The target was a helix-turn-helix domain-containing protein, or possibly a single domain of it, and the binder was a nanobody (VHH).

Target sequence: MEKYLTSNSVCEMFHISKRTLNRWQEKTPWGVPFPAPAFGSDGGTMKRYLTTEVIAWEEKCQVSEPVKKAI

Starting nanobody: EVQVVESGGGLVQPGGSLRLSCAASGFSSGSTVLGMGWYRQAPGNQHERVAYIFKLGNKNYPDSVKGRFTISRDNAKNTGYLQMNSLKSEDTAVYYCATLILDDDNTLYEYWGQGTQVTVSS

The two are predicted to dock like this:
Amino acid sequence: MEKYLTSNSVCEMFHISKRTLNRWQEKTPWGVPFPAPAFGSDGGTMKRYLTTEVIAWEEKCQVSEPVKKAI
Amino acid sequence: EVQVVESGGGLVQPGGSLRLSCAASGFSSGSTVLGMGWYRQAPGNQHERVAYIFKLGNKNYPDSVKGRFTISRDNAKNTGYLQMNSLKSEDTAVYYCATLILDDDNTLYEYWGQGTQVTVSS
């Protein structure tokens, strides 16, 4: 796995839209915001996410009790 | 109409193996299966999570099954699997698959299957 992920790669890995990825920057149902890009910005240099931080975020989500809607 | 369906349960002798399958379907376009977990419940007990796998393949197991159970998933098919080896009588339970599904509005839903019986008996 590469050291850095693009926004497109993150979206492909999770099968989410860029809209969802942007929402995750503010808040996720697990209460653990998705990692901020290591560098880059909208309208500037392409965003890059540290692969290790994305993996660590997922590990935190696995042990968290997320906010879910009742079925 | 989301459906979660388990299969592969049955009767097996101690030391034997079973492979459970979990298939999720019927979720809307734009929804994503972010996680799948296997839980078990024996009579008189609460649900115990015995395996969980998240989208990137991170896995978690309690000590009671670590080394004996292996969870995996096929993201293209939205299917999860639980390989159970070296089964013990203590593993006898109804096994449930639960899926964590994210909809297009960033809302999580958890859908449970009906359960499949696993009986380990000499």

The site spanned helices and loops of the target. It included nonpolar residues such as M13, F14, W24 and W30, the basic pair R19 and R23, a helical stretch bearing E58 and Q62, and a tail running from P66 to I71. Residues are numbered sequentially along each chain, without an antibody numbering scheme. All structures and binding outcomes were computational estimates, and none was measured.

Round 1 made the substitution L100F in CDR3, and predicted affinity fell. L100 had rested against the target's W30, P66 and K68. The variant could not be placed reliably on the target, so a poor fit for the larger ring in this setting was only a guess. The starting design remained the running best.

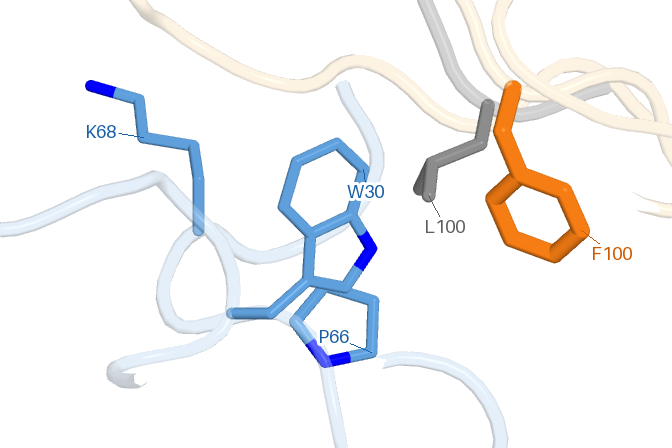
L100F beside target W30, P66 and K68, with the old side chain in gray, the new one in orange and target residues in blue. These views use one predicted model apiece and draw its polar contacts as dashes; some don't hold up in repeat predictions, and the text doesn't count them.

Round 2 combined Y52N and F54M in CDR2 with E110M in CDR3, a set computed to be unfavorable. Y52 had contacted target Q62, F54 had lain against target W30, E58 and Q62, and E110 had formed a salt bridge with target K68. Methionine could not supply that charge pair, but with simultaneous changes and no dependable model of the complex, the cause stayed open. The set was dropped.

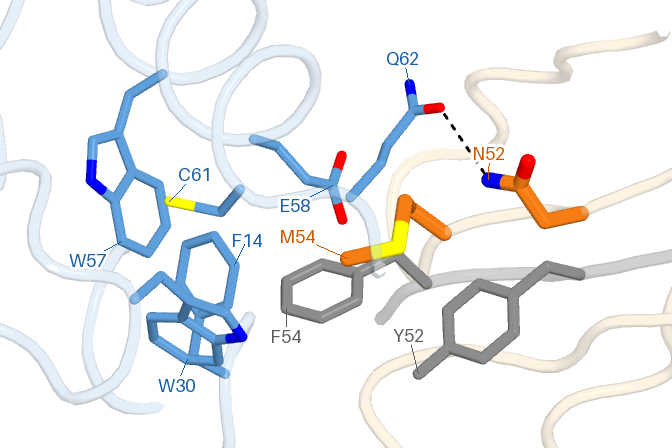
F54M and Y52N near target W30, E58 and Q62.

In round 3, L34M in CDR1 raised predicted affinity sharply. Leucine had touched the target's W24 and W30, and methionine kept both while also reaching F14. Its longer, unbranched side chain probably fitted this aromatic cluster better, and sulfur often sits favorably against such rings. Binder N58 lost a backbone hydrogen bond to target Q62, apparently an affordable cost. The variant became the running best.

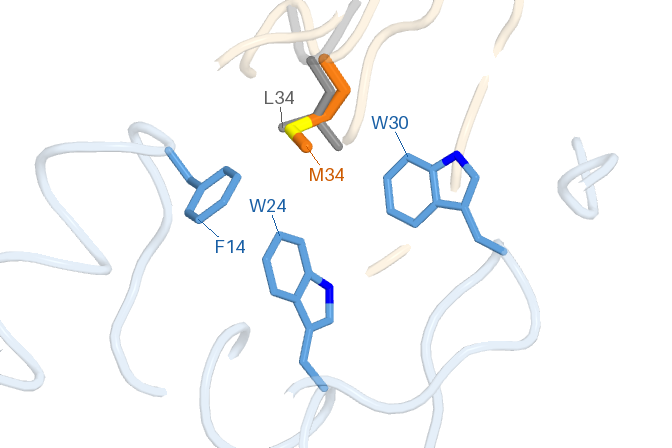
L34M with target F14, W24 and W30.

Round 4 introduced L56P in CDR2, which was predicted to weaken binding greatly. Proline still met the target's M13, F14 and E58, but the backbone hydrogen bond to E58 disappeared, as did the one from neighboring binder residue K55. Proline has no amide hydrogen to donate and restricts loop shape, which likely explained these losses. New backbone bonds from binder E110 to the target's tail did not compensate, and L56 was kept.

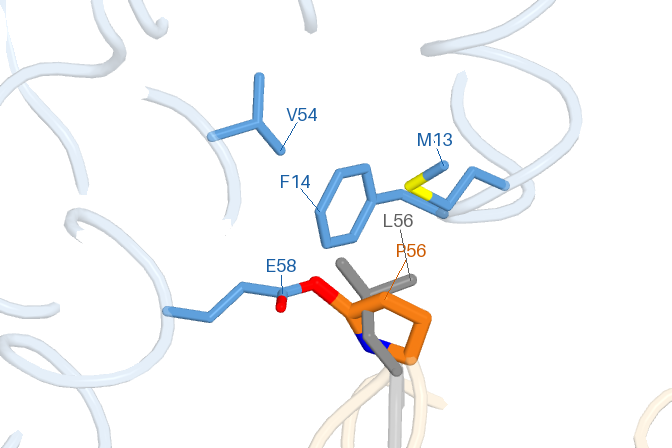
L56P with target M13, F14, V54 and E58.

Round 5 brought together F54V in CDR2 and D105G and L108D in CDR3, and predicted affinity decreased steeply. In the running best, F54 lay against target E58, C61 and Q62, while D105 formed salt bridges with target R19 and R23. L108 nestled among target P29, W30, P66 and K68. A carboxylate in that largely nonpolar spot was a plausible liability, though the variant's placement was uncertain and no substitution was isolated. None was carried forward.

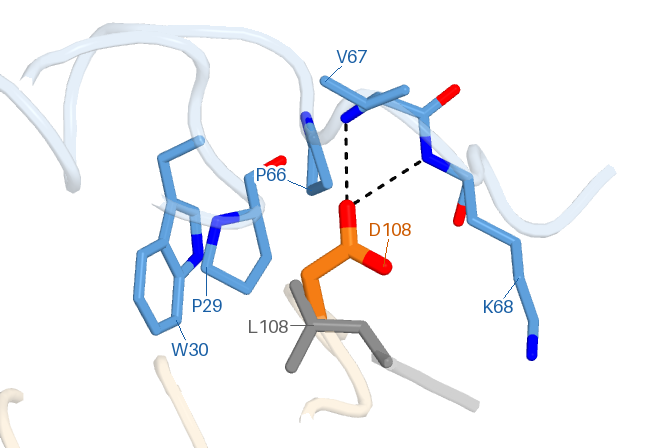
L108D among target P29, W30, P66 and K68.

Round 6 tested F54M alone, and it was predicted to strengthen binding. Methionine preserved the contacts with target E58 and Q62 and exchanged C61 for W30. Nearby, binder Y52 came against target Q62, and binder N58 gained a hydrogen bond to the backbone of target I55 and a contact with E59. A flexible nonpolar chain may have let CDR2 settle more closely on the helix. F54M joined L34M in the running best.

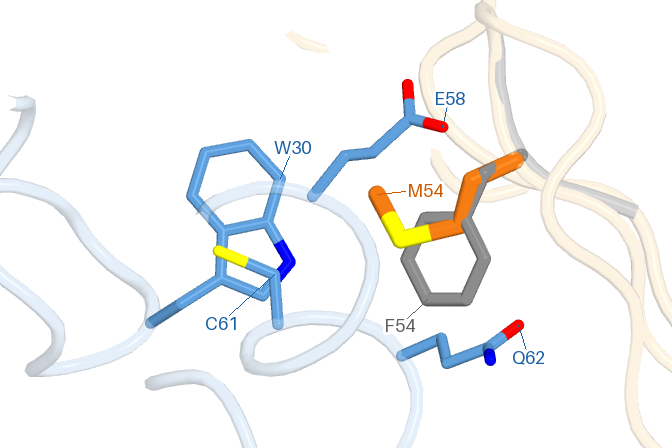
F54M with target W30, E58, C61 and Q62.

E110L, in round 7, was predicted to be severely damaging. This CDR3 glutamate had both lain against target K68 and paired with its charge. Leucine offered only nonpolar surface, so loss of the salt bridge was the likely cause, although no trustworthy binding geometry emerged to confirm it. The same loss could have contributed in round 2. E110 stayed.

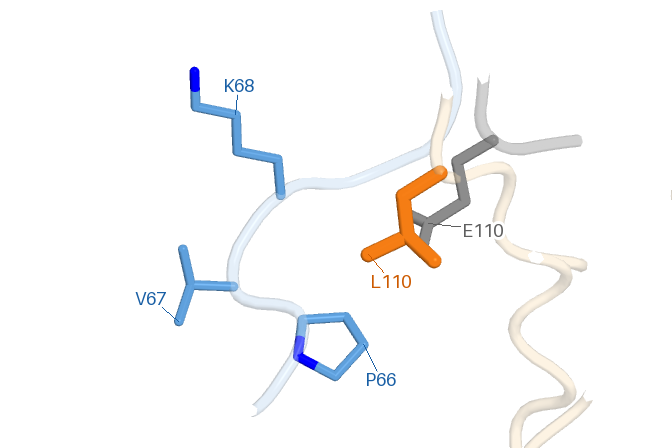
E110L beside target P66, V67 and K68.

Round 8 made K59Y in CDR2 together with L100F and T107D in CDR3, and predicted affinity rose. K59 had made a backbone hydrogen bond to target Q62, which tyrosine only grazed. F100 kept the leucine's contact with target K68 but not with W30, and D107 leaned on target K69 as threonine had. The new contacts lay elsewhere: binder M34 reached target W57, binder L102 met target P29 as binder N106 left it, and binder D104 hydrogen-bonded to target S17.

Aspartate may have suited the lysine-bearing tail, but no single substitution could be credited. L100F had been computed to be unfavorable in round 1, so either its effect depended on context or its companions outweighed it. All three entered the running best.

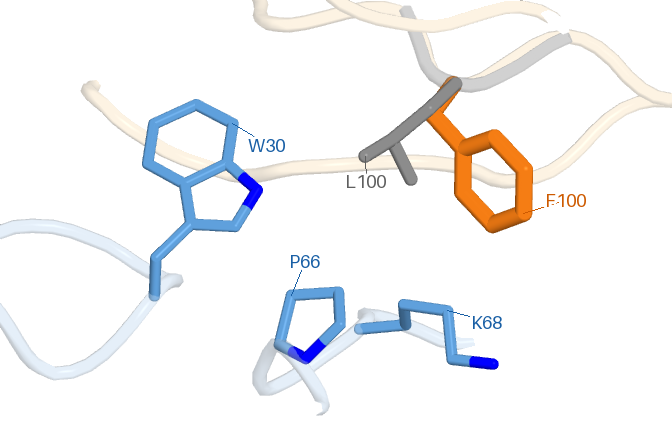
L100F shown with target W30, P66 and K68.

In round 9, D105T in CDR3 left predicted affinity essentially unchanged. Aspartate had made a salt bridge to target R19 and a backbone hydrogen bond to target R23, whereas threonine scarcely reached R23. Binder D104 also lost its bonds to target S17 and R19, while binder N60 gained a backbone hydrogen bond to target Q62. The contacts did not explain why so much loss mattered so little. The running best kept D105.

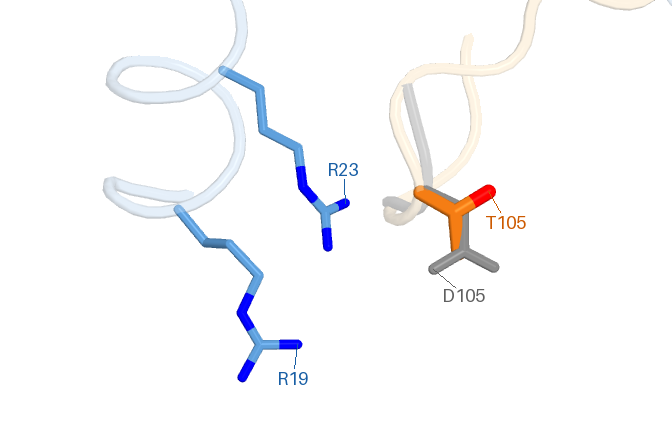
D105T near target R19 and R23.

Round 10 tried N106D in CDR3, which was computed to be unfavorable. Asparagine had rested on target R23 and hydrogen-bonded to both W24 and the backbone of K27. Aspartate retained only the bond to target W24. The two side chains are similar in size, but only the amide can donate a hydrogen bond to a backbone carbonyl, a likely reason for the difference. The contacts gained in round 8 also vanished, and the substitution was set aside.

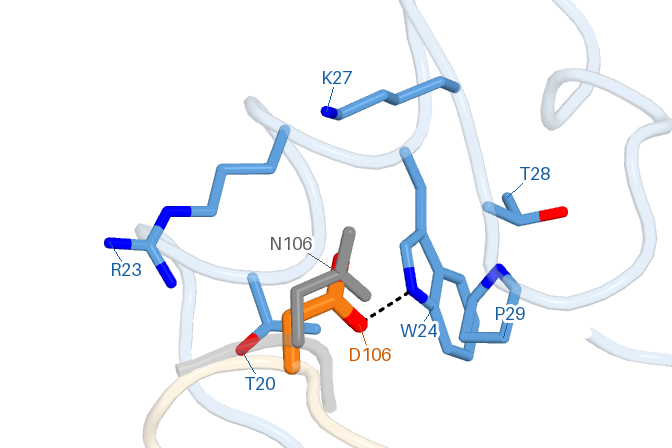
N106D with target R23, W24, K27 and their neighbors.

With Y59Q in CDR2 and F100W and D104Q in CDR3, round 11 saw predicted affinity fall markedly. Q59 restored a backbone hydrogen bond to target Q62, and W100 still touched target K68. D104 had hydrogen-bonded to target S17, R19, T20 and R23 and paired with the charge of R19, but glutamine merely brushed T20 and R23. Binder D105 lost its salt bridge too. Losing this network may have mattered, though round 9 had shed part of it harmlessly and the bulkier tryptophan could have contributed. The running best stood.

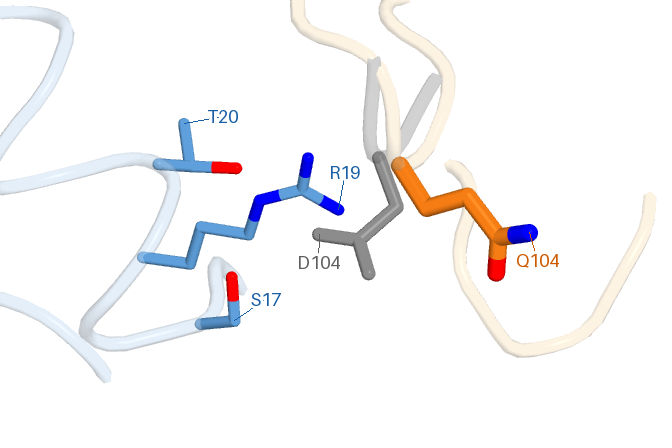
D104Q beside target S17, R19 and T20.

Round 12 combined M34E in CDR1 with Y52A and L56K in CDR2, and was predicted to weaken binding drastically. M34 had been lodged among target F14, W24, W30 and W57, Y52 against target Q62, and L56 against target M13, F14, I55 and E58. The new contacts could not be modelled with confidence. Putting charges against mostly nonpolar surfaces probably carried a desolvation cost, but the individual effects were not separable. All three were discarded.

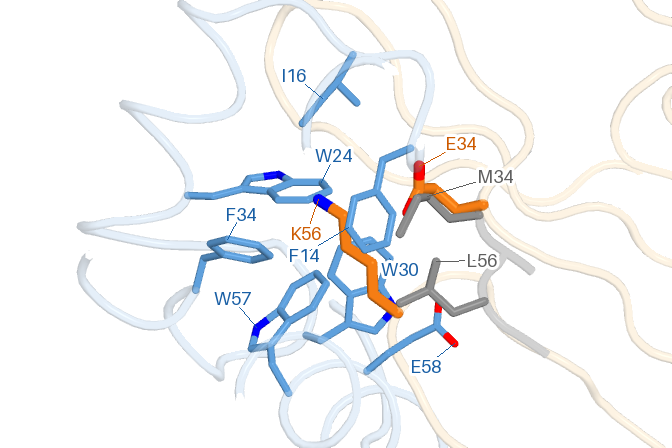
L56K and M34E, with the variant laid onto the earlier design's pose, near target F14, W24, W30, W57 and E58.

Round 13 made M54K in CDR2, and predicted affinity decreased greatly. Methionine had fitted between target W30, E58, C61 and Q62, while the lysine variant gave no reliable arrangement of the two chains. Although target E58 offered an opposite charge nearby, the position seemed to call for nonpolar packing. M54 was retained.

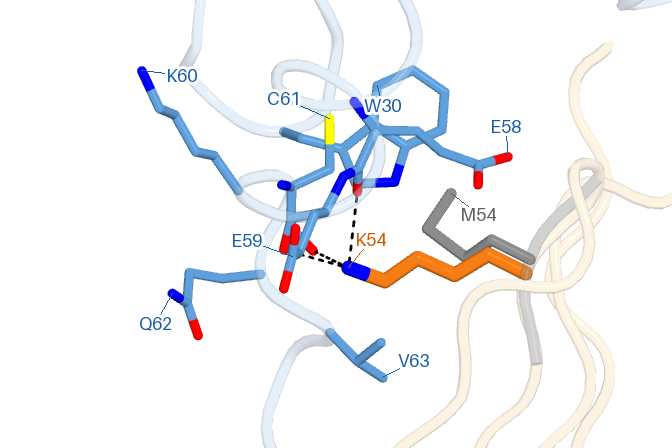
M54K with target W30 and the stretch from E58 to V63.

In round 14, K55F in CDR2 was computed to be strongly unfavorable. Lysine had touched target F14 and made a backbone hydrogen bond to target E58. Phenylalanine kept both and added target M13 and H15. However, binder T32 traded its packing against target H15 for a bond to that residue's backbone, and binder M34 lost target W57. The ring may have displaced its neighbors, or the positive charge may have been useful, but the contacts did not account for so large an effect. K55 stayed.

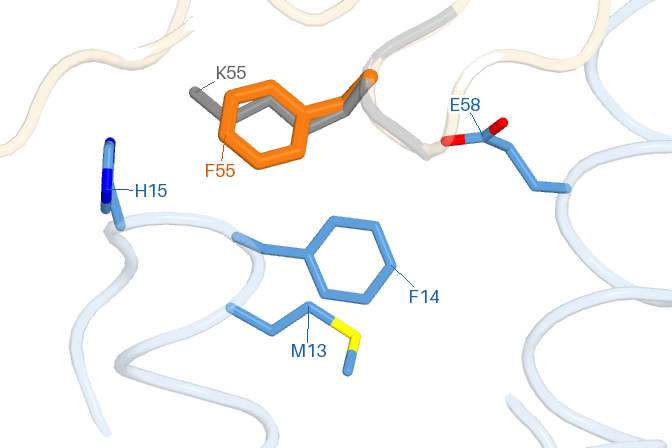
K55F with target M13, F14, H15 and E58.

Round 15 placed N106Y in CDR3, and predicted affinity fell a long way. Tyrosine remained against target R23 but made neither of asparagine's hydrogen bonds to target W24 and K27. Farther off, binder M34 lost target W24 and W57, and binder L56 lost target I55. The ring was probably too large for this polar niche and shifted the interface. New bonds from binder framework residue R49 to target Q62 and E65 did not make up the difference, and the variant was dropped.

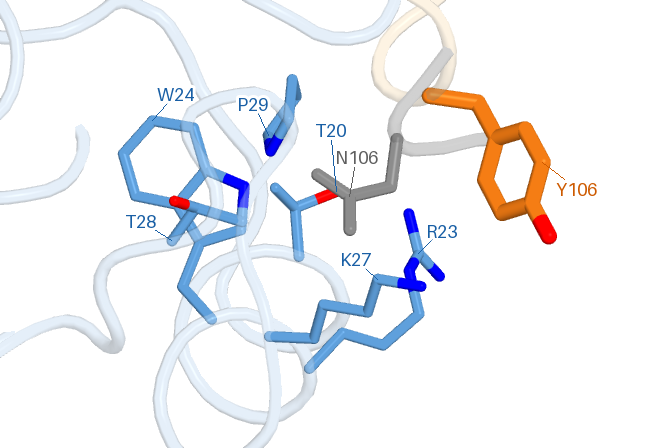
N106Y near target T20, R23, W24 and K27.

Round 16 changed each CDR, with M34V, Y59L and N106Q, and the combination was predicted to be highly damaging. M34 had spanned the target's aromatic cluster, Y59 had hardly met target Q62, and N106 had bridged target W24 and K27. Valine may have been too short and glutamine too long, but the modelled complex was too uncertain to check either idea. The running best was unchanged.

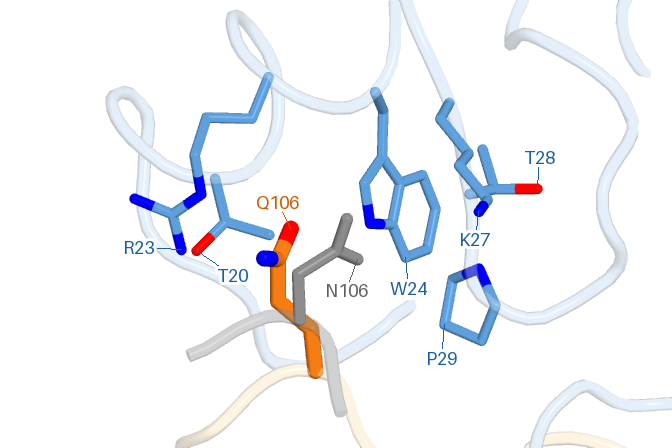
N106Q near target R23, W24, K27 and P29.

G57Q in CDR2, tested in round 17, was predicted to be tolerated, with no real gain or loss. Glycine and glutamine alike only skimmed target E58, suggesting that the added side chain had little to engage. Binder D104 lost its salt bridge to target R19, again without evident cost. G57 was kept.

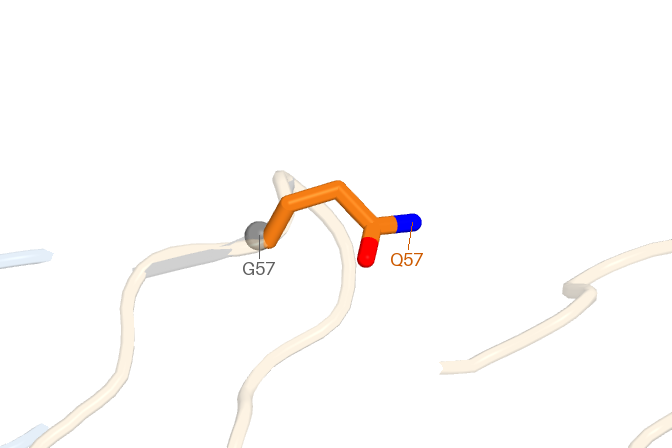
G57Q, with no target residue close enough to be drawn.

Round 18 made N60L in CDR2, and predicted affinity held about level. Asparagine had been at the edge of contact with target Q62. Leucine settled against target Q62 and V63, and binder N58 gained a backbone hydrogen bond to target Q62. These additions were perhaps too peripheral to matter, and the substitution was not adopted.

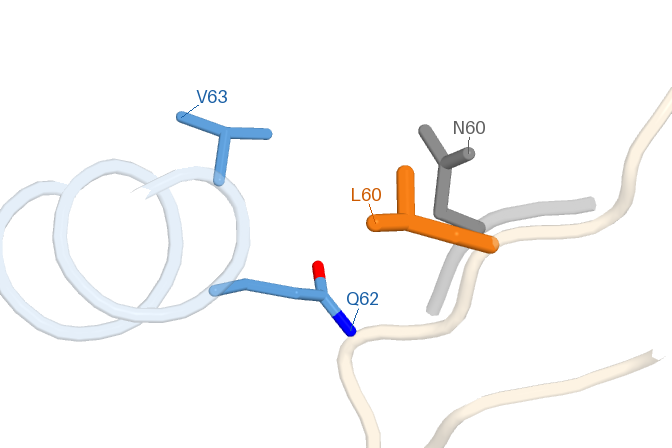
N60L beside target Q62 and V63.

The best design overall was the one from round 8, carrying L34M, F54M, K59Y, L100F and T107D. Its predicted affinity was far above that of the starting nanobody, and its interface was modelled with confidence.

Final nanobody: EVQVVESGGGLVQPGGSLRLSCAASGFSSGSTVMGMGWYRQAPGNQHERVAYIMKLGNYNYPDSVKGRFTISRDNAKNTGYLQMNSLKSEDTAVYYCATFILDDDNDLYEYWGQGTQVTVSS

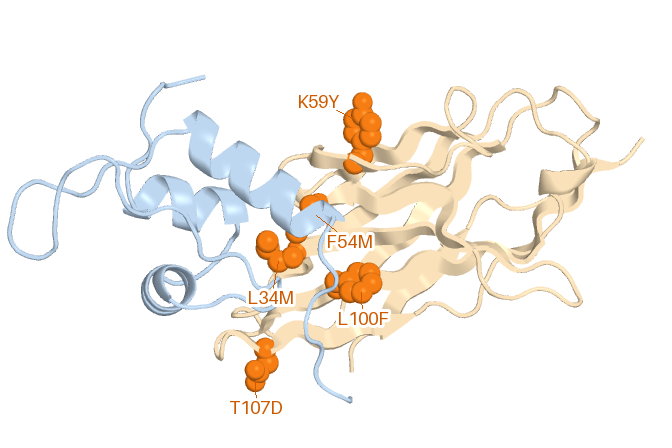
The whole final complex, with the target in pale blue, the binder in pale orange and the side chains that differ from the start as orange spheres.

Taken together, the predictions favored flexible nonpolar side chains at binder positions 34 and 54. Methionine was computed to be advantageous at each in a single substitution, facing the target's aromatic cluster from 34, and target W30 and the helix around E58 from 54. In CDR2 they also favored lysine at 55 and leucine at 56, with backbone amides free to bond to target E58. In CDR3 they favored the small amide of N106 between target W24 and K27, and a negative charge at 110 opposite target K68. Binder D104 in the polar patch around target R19, and binder L108 against target P29, W30 and P66, also carried the modelled interface, though each was changed only in combination. Binder Y59, F100 and D107 were supported only as a group.

Single substitutions at binder positions 57, 60 and 105 made little predicted difference, and extra contacts alone were no assurance of improvement. The predictions argued against proline at 56, an aromatic ring at 55 or 106, aspartate at 106, lysine at 54 and removal of the charge at 110. Less directly, they also disfavored charged side chains at the binder's nonpolar positions 34, 56 and 108.